Q: The target is the HNH endonuclease 5 domain-containing protein from Leptospira.

Target sequence: MKEENDYKPKAHEIYELFNKQDYRCFVTGNKFTKKNVDIGHIIPMSKGGKHEFENLCLFDKAFTGLKRYYTVDEIKEILKEVFTHEQK

Starting nanobody, numbered sequentially along the chain: EVQLQASGGGFVQPGGSLRLSCAASGADFDFLLMGWFRQAPGKEREFVSAILVVSDDEHYYADSVKGRFTISRDNSKNTVYLQMNSLRAEDTATYYCAWLGPDGRGRPKKYWGQGTQVTVSS

A model of the two together, with the target as the first chain:
């Protein structure tokens, strides 16, 4: 029986994620300049991602709602569509 | 709260140039896209240009302005520019800056500035 449903990242794992990402947002690649960091899944669980350390990433809280359901590439496309859309 | 201030509009002859600026203040978050829209009298507001703010910024242009307009931003991340060259009468419009960032629930929201008038006299 797999125990990863109870997994909670520890402080040293969060520190390790920051180092892995060179202190950059997983979505934008920009260095974190403010303390607006959130944690989530590289591949969302709704898309088959597992809740485990290897599937965790750190990103700007601006993306919290989107990163719950979408990959980085999907988020970028959604943002471009949201920005350019004008209701007719 | 978040405030966007656009400036740099004016009167110019066809073939001339203008540079628009838009500065943001009052945000406690980083913006995701920065860009420009325009609205001519009697027409719907239309997209002009945008930057997707990533580690290697991506730039987008409406077909009507490609090759004539250039969007850029400063390193402070608080100001976006639109360099408008080879201006034509059909570029006459009120130009609005817009920035995309989170709302209070982490969802994308478009923030608008006041318009700046560009008039290309024929």
């Amino acid at each position: 029986m797999k125990e990863e449903n109870d997994y909670k990242p520890k402080a040293h794992e969060i520190y390790e994620l920051f180092n892995k990402q060179d202190y950059r947002c997983f979505v934008t690649g920009n260095k974190f300049t403010k303390k607006n960091v959130d944690i989530g899944h590289i591949i969302p669980m709704s898309k088959g991602g597992k809740h485990e350390f290897e599937n965790l990433c750190l990103f700007d809280k601006a993306f919290t709602g989107l990163k719950r359901y979408y990959t980085v590439d999907e988020i970028k496309e959604i943002l471009k569509e949201v920005f350019t859309h004008e209701q007719k | 709260e978040v405030q966007l201030q656009a400036s740099g509009g004016g009167f110019v002859q066809p073939g001339g140039s203008l540079r628009l600026s838009c500065a943001a203040s009052g945000a406690d978050f980083d913006f995701l896209l920065m860009g420009w829209f325009r609205q001519a009298p009697g027409k719907e507001r239309e997209f002009v240009s945008a930057i997707l703010v990533v580690s290697d910024d991506e730039h987008y242009y409406a077909d009507s302005v490609k090759g004539r307009f250039t969007i850029s931003r400063d390193n402070s991340k608080n100001t976006v520019y639109l360099q408008m060259n080879s201006l034509r009468a059909e570029d006459t419009a009120t130009y609005y800056c817009a920035w995309l960032g989170p709302d209070g629930r982490g969802r994308p929201k478009k923030y608008w500035g006041q318009g700046t008038q560009v008039t290309v006299s024929s």

A: Every structure and effect described here is a computer prediction, with no binding measurements behind it.

Q: The first round changes the nanobody's leucine 33 to valine and glycine 35 to phenylalanine, both in CDR1. What happens?

A: Predicted affinity is lower, and no reliable bound arrangement emerges. Leu33 originally rests against the target's Leu79 and Phe83, while Gly35 just grazes Phe83. Valine may fall short, or the added ring may crowd Phe83.

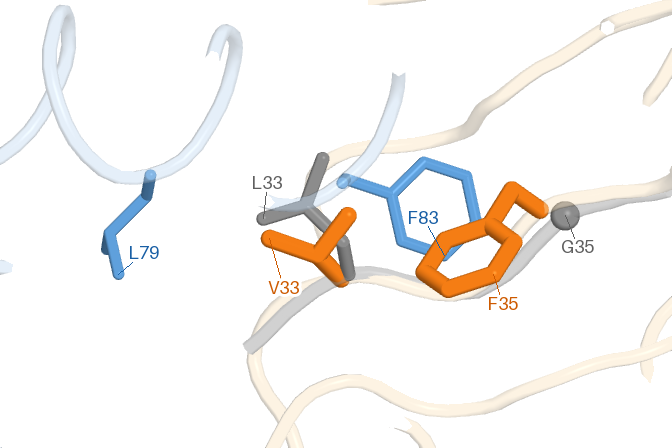
Leucine 33 to valine and glycine 35 to phenylalanine, overlaid on the earlier pose near target Leu79 and Phe83, with old side chains gray, new ones orange and target residues blue. Only one of the repeated predictions is pictured each time, with dashes for its possible hydrogen bonds; only those that persist from model to model count as bonds in the text.

Q: What about phenylalanine 29 to aspartate in CDR1, with proline 108 to glutamine in CDR3?

A: This is a poorer predicted binder, with an uncertain placement. Phe29 only skims the target's Lys34, but Pro108 lies against its Leu79, where a polar amide may be unwelcome. Either mutation could be responsible.

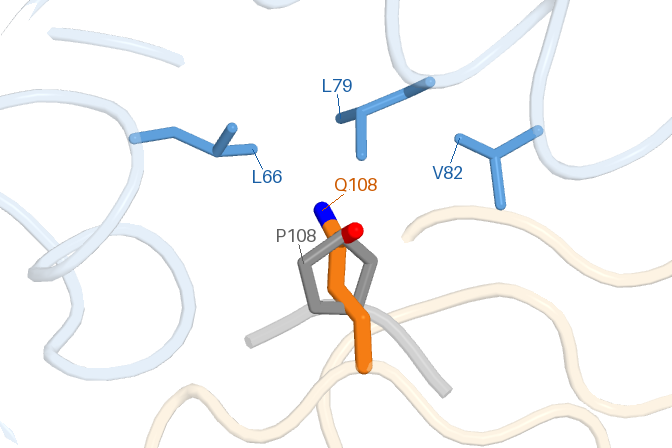
Proline 108 to glutamine, overlaid on the earlier pose near target Leu66, Leu79 and Val82.

Q: Next come alanine 50 to proline and serine 55 to arginine in CDR2, plus glycine 106 to serine in CDR3.

A: Together they are predicted to weaken binding, leaving the pose unresolved. Beforehand, Ala50 touches the target's Phe83, Ser55 hydrogen-bonds to its Thr28 and Asn30, and Gly106 is peripheral. Proline could distort the strand at 50, or arginine could disturb those bonds.

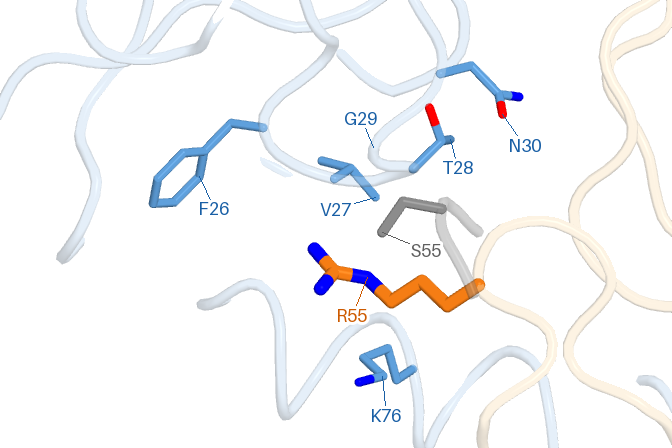
Serine 55 to arginine, near target Thr28, Gly29 and Asn30.

Q: And leucine 33 to methionine, with valine 54 to threonine in CDR2?

A: Predicted affinity increases, and this becomes the incumbent. Met33 keeps the contacts with target Leu79 and Phe83 and also reaches Lys80. Thr54 trades valine's packing on Thr28 for glancing contacts around that loop. Methionine's longer, flexible chain plausibly fits the helix better, though the mutations are not separated.

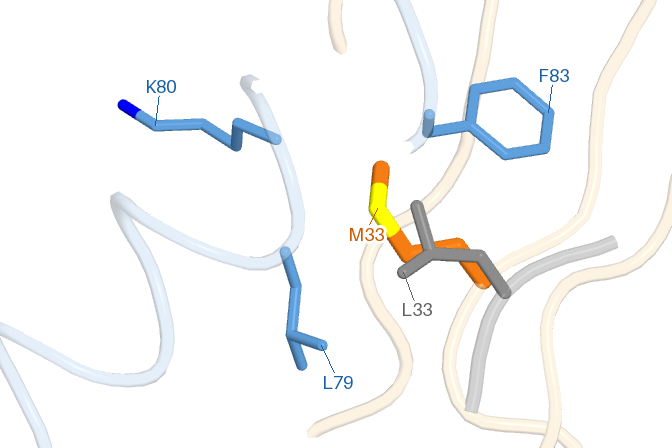
Leucine 33 to methionine, beside target Leu79, Lys80 and Phe83.

Q: How does the incumbent take alanine 50 to isoleucine, with leucine 100 to asparagine in CDR3?

A: Predicted affinity is far lower, with no dependable pose. Both original residues touch the target's Phe83, and Leu100 also meets Leu79. Isoleucine may overfill a small space, while asparagine brings a polar group to a hydrophobic surface.

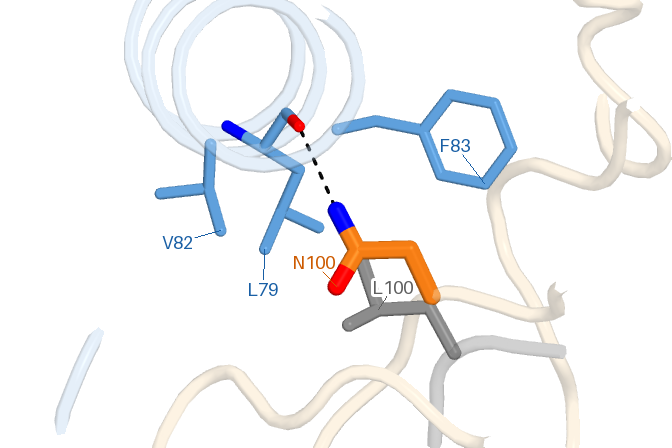
Leucine 100 to asparagine, near target Leu79, Val82 and Phe83.

Q: What does alanine 50 to serine do alone?

A: Predicted affinity is essentially unchanged, so the incumbent stays. Serine meets the target's Phe83 just as alanine does, suggesting that a small side chain fits here even with a hydroxyl.

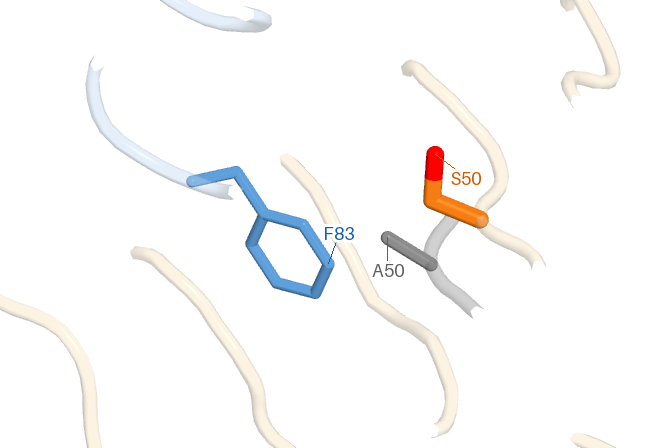
Alanine 50 to serine, beside target Phe83.

Q: And serine 55 to aspartate?

A: It is an equivalent predicted binder, and Ser55 is retained. Both residues lie against the target's Gly29 and make a backbone-to-backbone hydrogen bond with Thr28. That bond needs no particular side chain, which probably explains the tolerance.

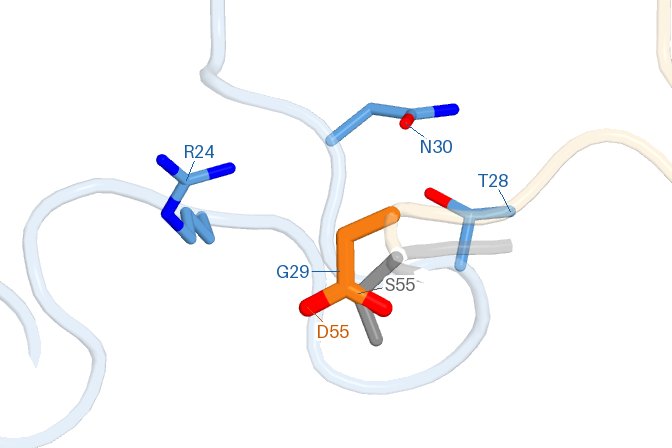
Serine 55 to aspartate, near target Arg24, Thr28, Gly29 and Asn30.

Q: Suppose phenylalanine 29 goes to asparagine and, in CDR2, leucine 52 to isoleucine.

A: The pair is predicted to destabilize the complex, whose geometry becomes uncertain. Leu52 sits against target Lys76 and Leu79, and branching nearer the backbone might spoil that fit. Phe29 has little target contact, but both variants replacing it fare worse, so it may support CDR1's shape.

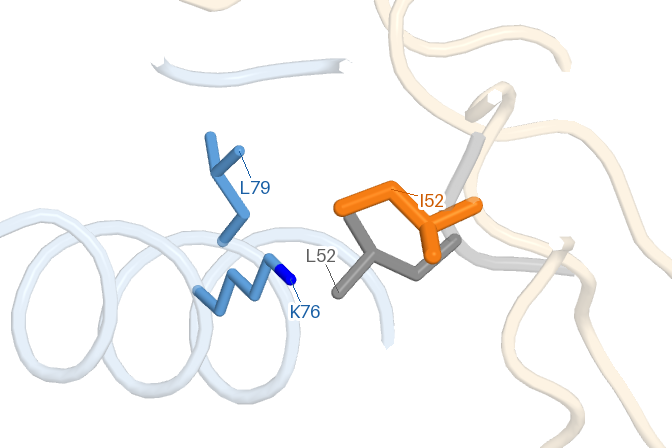
Leucine 52 to isoleucine, near target Lys76 and Leu79.

Q: What follows from methionine 33 to lysine?

A: Predicted affinity decreases sharply, and no convincing pose remains. Met33 nestles among the target's Leu79, Lys80 and Phe83. Lysine is similarly long and flexible, so the likely problem is a positive charge in hydrophobic surroundings, close to another lysine.

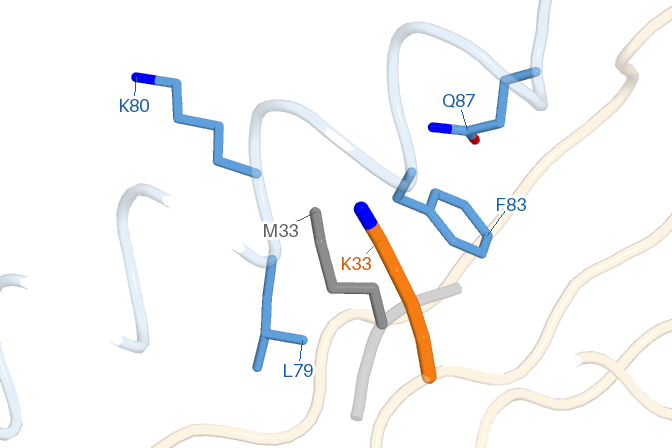
Methionine 33 to lysine, near target Leu79, Lys80, Phe83 and Gln87.

Q: Now take leucine 32 to tyrosine in CDR1 and proline 102 to lysine in CDR3.

A: Predicted affinity holds about level, and the incumbent stands. Tyr32 keeps the target's Phe63 but exchanges Leu79 for Thr28. Lys102 gives up proline's contact with Ala62 for a salt bridge to Asp60. Elsewhere, the nanobody's Phe37 gains target Thr84 and its Pro108 loses Leu79, so gains and losses may cancel.

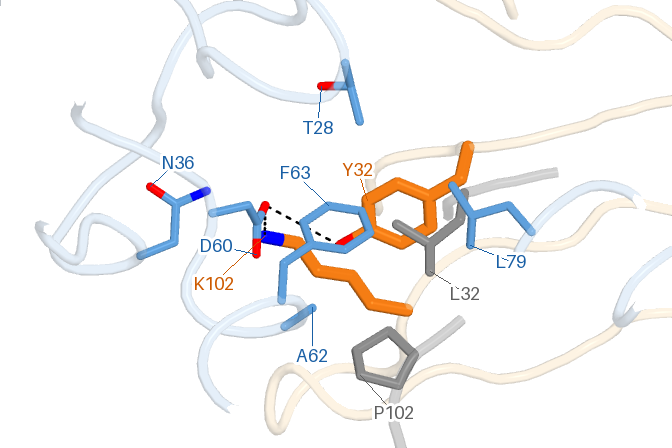
Leucine 32 to tyrosine and proline 102 to lysine, near target Thr28, Asp60, Ala62, Phe63 and Leu79.

Q: Does arginine 107 to serine, in CDR3, matter?

A: Predicted affinity hardly moves, and the mutation is not kept. Arginine has no consistent contact with the target and serine merely brushes its Ala62, so little changes at the interface.

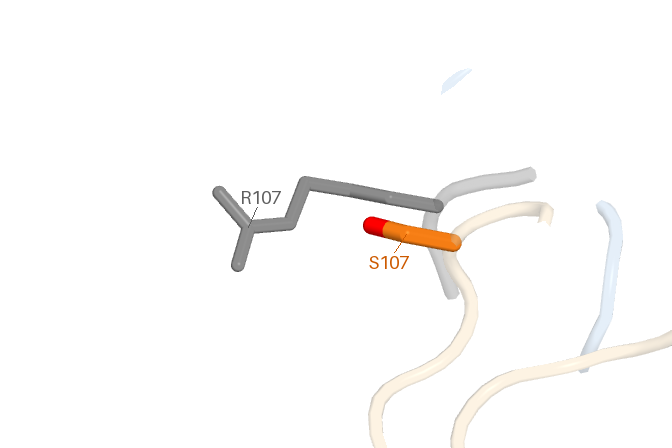
Arginine 107 to serine, with no target residue near enough to draw.

Q: How about alanine 50 to proline, with alanine 98 to valine and glycine 106 to asparagine in CDR3?

A: The result is a poorer predicted binder that cannot be placed reliably. Both alanines touch the target's Phe83, while Gly106 only grazes Ala62. Proline may bend the strand and valine may crowd the ring, but losing glycine's flexibility could matter too.

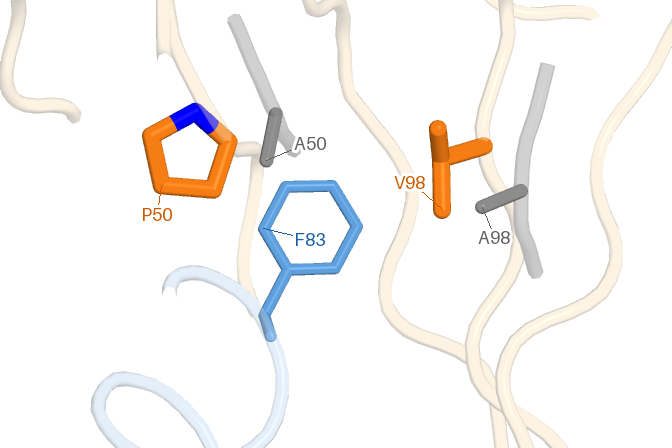
Alanine 50 to proline and alanine 98 to valine, beside target Phe83.

Q: And methionine 33 to phenylalanine, with glutamate 58 to aspartate in CDR2?

A: Predicted affinity is lower, and the pose is in doubt. A rigid ring may not follow the target's Leu79, Lys80 and Phe83 as methionine does. Glu58 forms a salt bridge with the target's Lys76, which the shorter aspartate might struggle to reach.

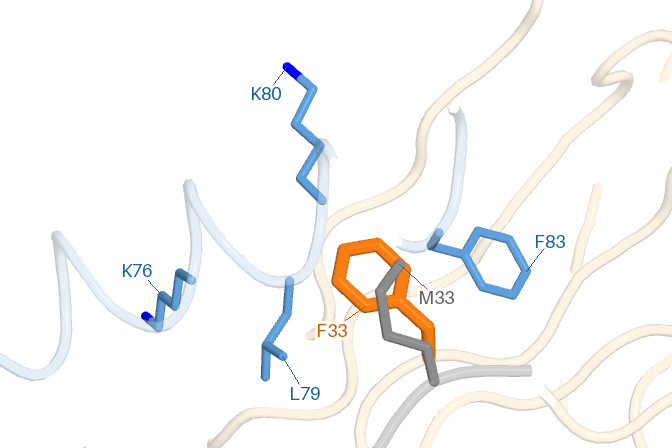
Methionine 33 to phenylalanine, near target Lys76, Leu79, Lys80 and Phe83.

Q: What is the effect of proline 108 to phenylalanine?

A: It is predicted to strengthen binding, giving a new incumbent. Proline rests only on the target's Leu79, whereas phenylalanine also reaches Phe63 and Leu66, apparently covering a hydrophobic patch that proline leaves open. The nanobody's framework residue Glu44 also picks up a contact with target Lys88.

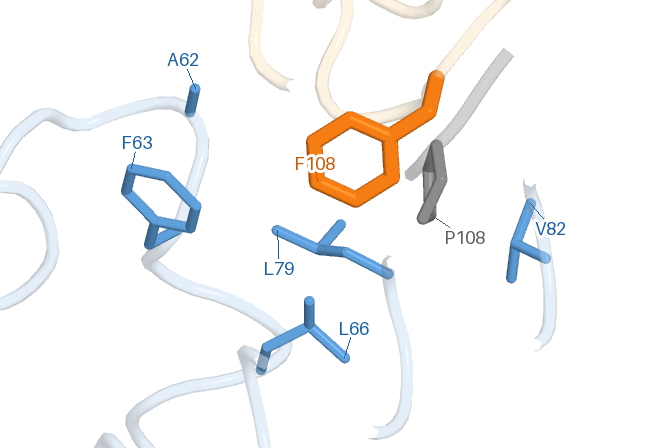
Proline 108 to phenylalanine, near target Phe63, Leu66, Leu79 and Val82.

Q: And leucine 52 to phenylalanine?

A: Predicted affinity stays much the same, so Leu52 remains. The ring keeps the target's Lys76 and adds Leu79, while the nanobody's Glu44 loses Lys88. There seems to be room for a larger residue, but no net benefit.

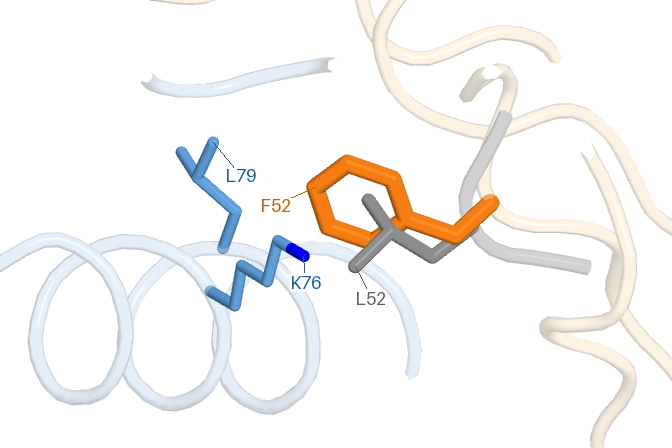
Leucine 52 to phenylalanine, beside target Lys76 and Leu79.

Q: This round combines aspartate 56 to proline in CDR2 with aspartate 103 to glutamate and arginine 107 to serine in CDR3. How does it fare?

A: It is a far better predicted binder and takes over as incumbent. The contacts explain little, since none of these positions touches the target steadily before or after. The nanobody's Ser55 gains a hydrogen bond to target Asn30, and its Glu44 loses Lys88. Proline may stiffen CDR2 next to Ser55, but that is conjecture, and Ser107 alone makes little difference in the earlier round.

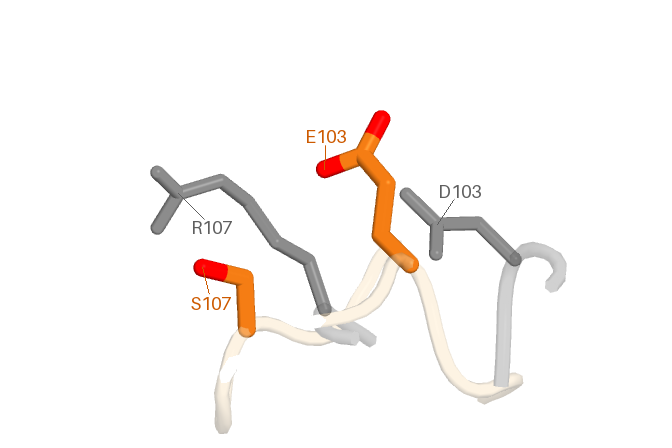
Arginine 107 to serine and aspartate 103 to glutamate, with no target residue near enough to draw.

Q: What about methionine 33 to tryptophan, alanine 98 to isoleucine and phenylalanine 108 to isoleucine?

A: These are predicted to destabilize the complex severely, with no trustworthy pose. Met33 and Ala98 both meet the target's Phe83, where extra bulk may not fit, and isoleucine may cover Leu66 and Leu79 less well than Phe108. Their separate effects are unknown.

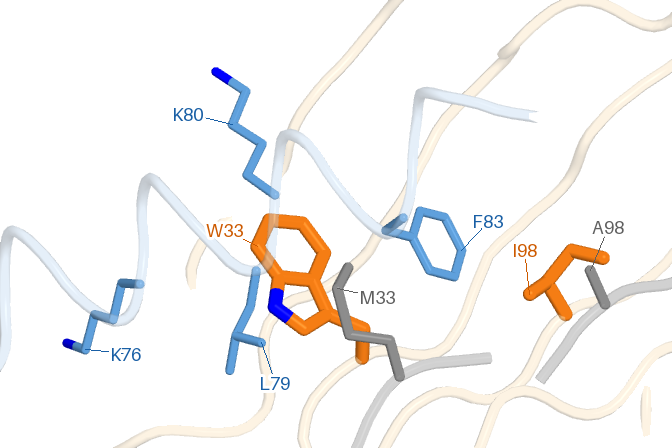
Methionine 33 to tryptophan and alanine 98 to isoleucine, near target Lys76, Leu79, Lys80 and Phe83.

Q: Which design is best overall?

A: The incumbent carrying Met33, Thr54, Pro56, Glu103, Ser107 and Phe108. Its predicted affinity is far higher than the starting nanobody's, and its interface is modelled with confidence.

Final sequence: EVQLQASGGGFVQPGGSLRLSCAASGADFDFLMMGWFRQAPGKEREFVSAILVTSPDEHYYADSVKGRFTISRDNSKNTVYLQMNSLRAEDTATYYCAWLGPEGRGSFKKYWGQGTQVTVSS

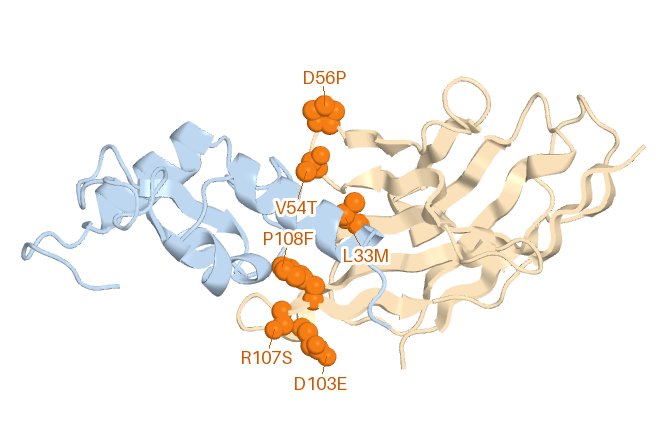
The final complex, with the target pale blue, the nanobody pale orange and side chains that differ from the start as orange spheres.

Q: What does this target want from a binder?

A: The predictions favor a close hydrophobic fit around the target's Phe83 and Leu79. The nanobody supplies it with flexible Met33, Leu100, framework Phe37 and Phe47, and small residues at 50 and 98. An aromatic ring at 108 extends the fit to target Leu66, and Leu32 covers Phe63.

Polar contacts surround this core. The nanobody's Ser55 hydrogen-bonds to the target's Thr28 to Asn30 loop, and its Lys110 to the backbone of Phe83 and His85. Its Glu58, Arg45 and Glu44 pair with target Lys76, Glu86 and Lys88, respectively, though the Glu44 contact comes and goes. Loop residues outside the interface also appear to matter.

The clearest thing to avoid is a positive charge at nanobody position 33. Evidence from combined mutations also argues against valine or aromatic rings there, proline at 50, branched residues at 50 or 98, and polar replacements at 29, 100 or 108.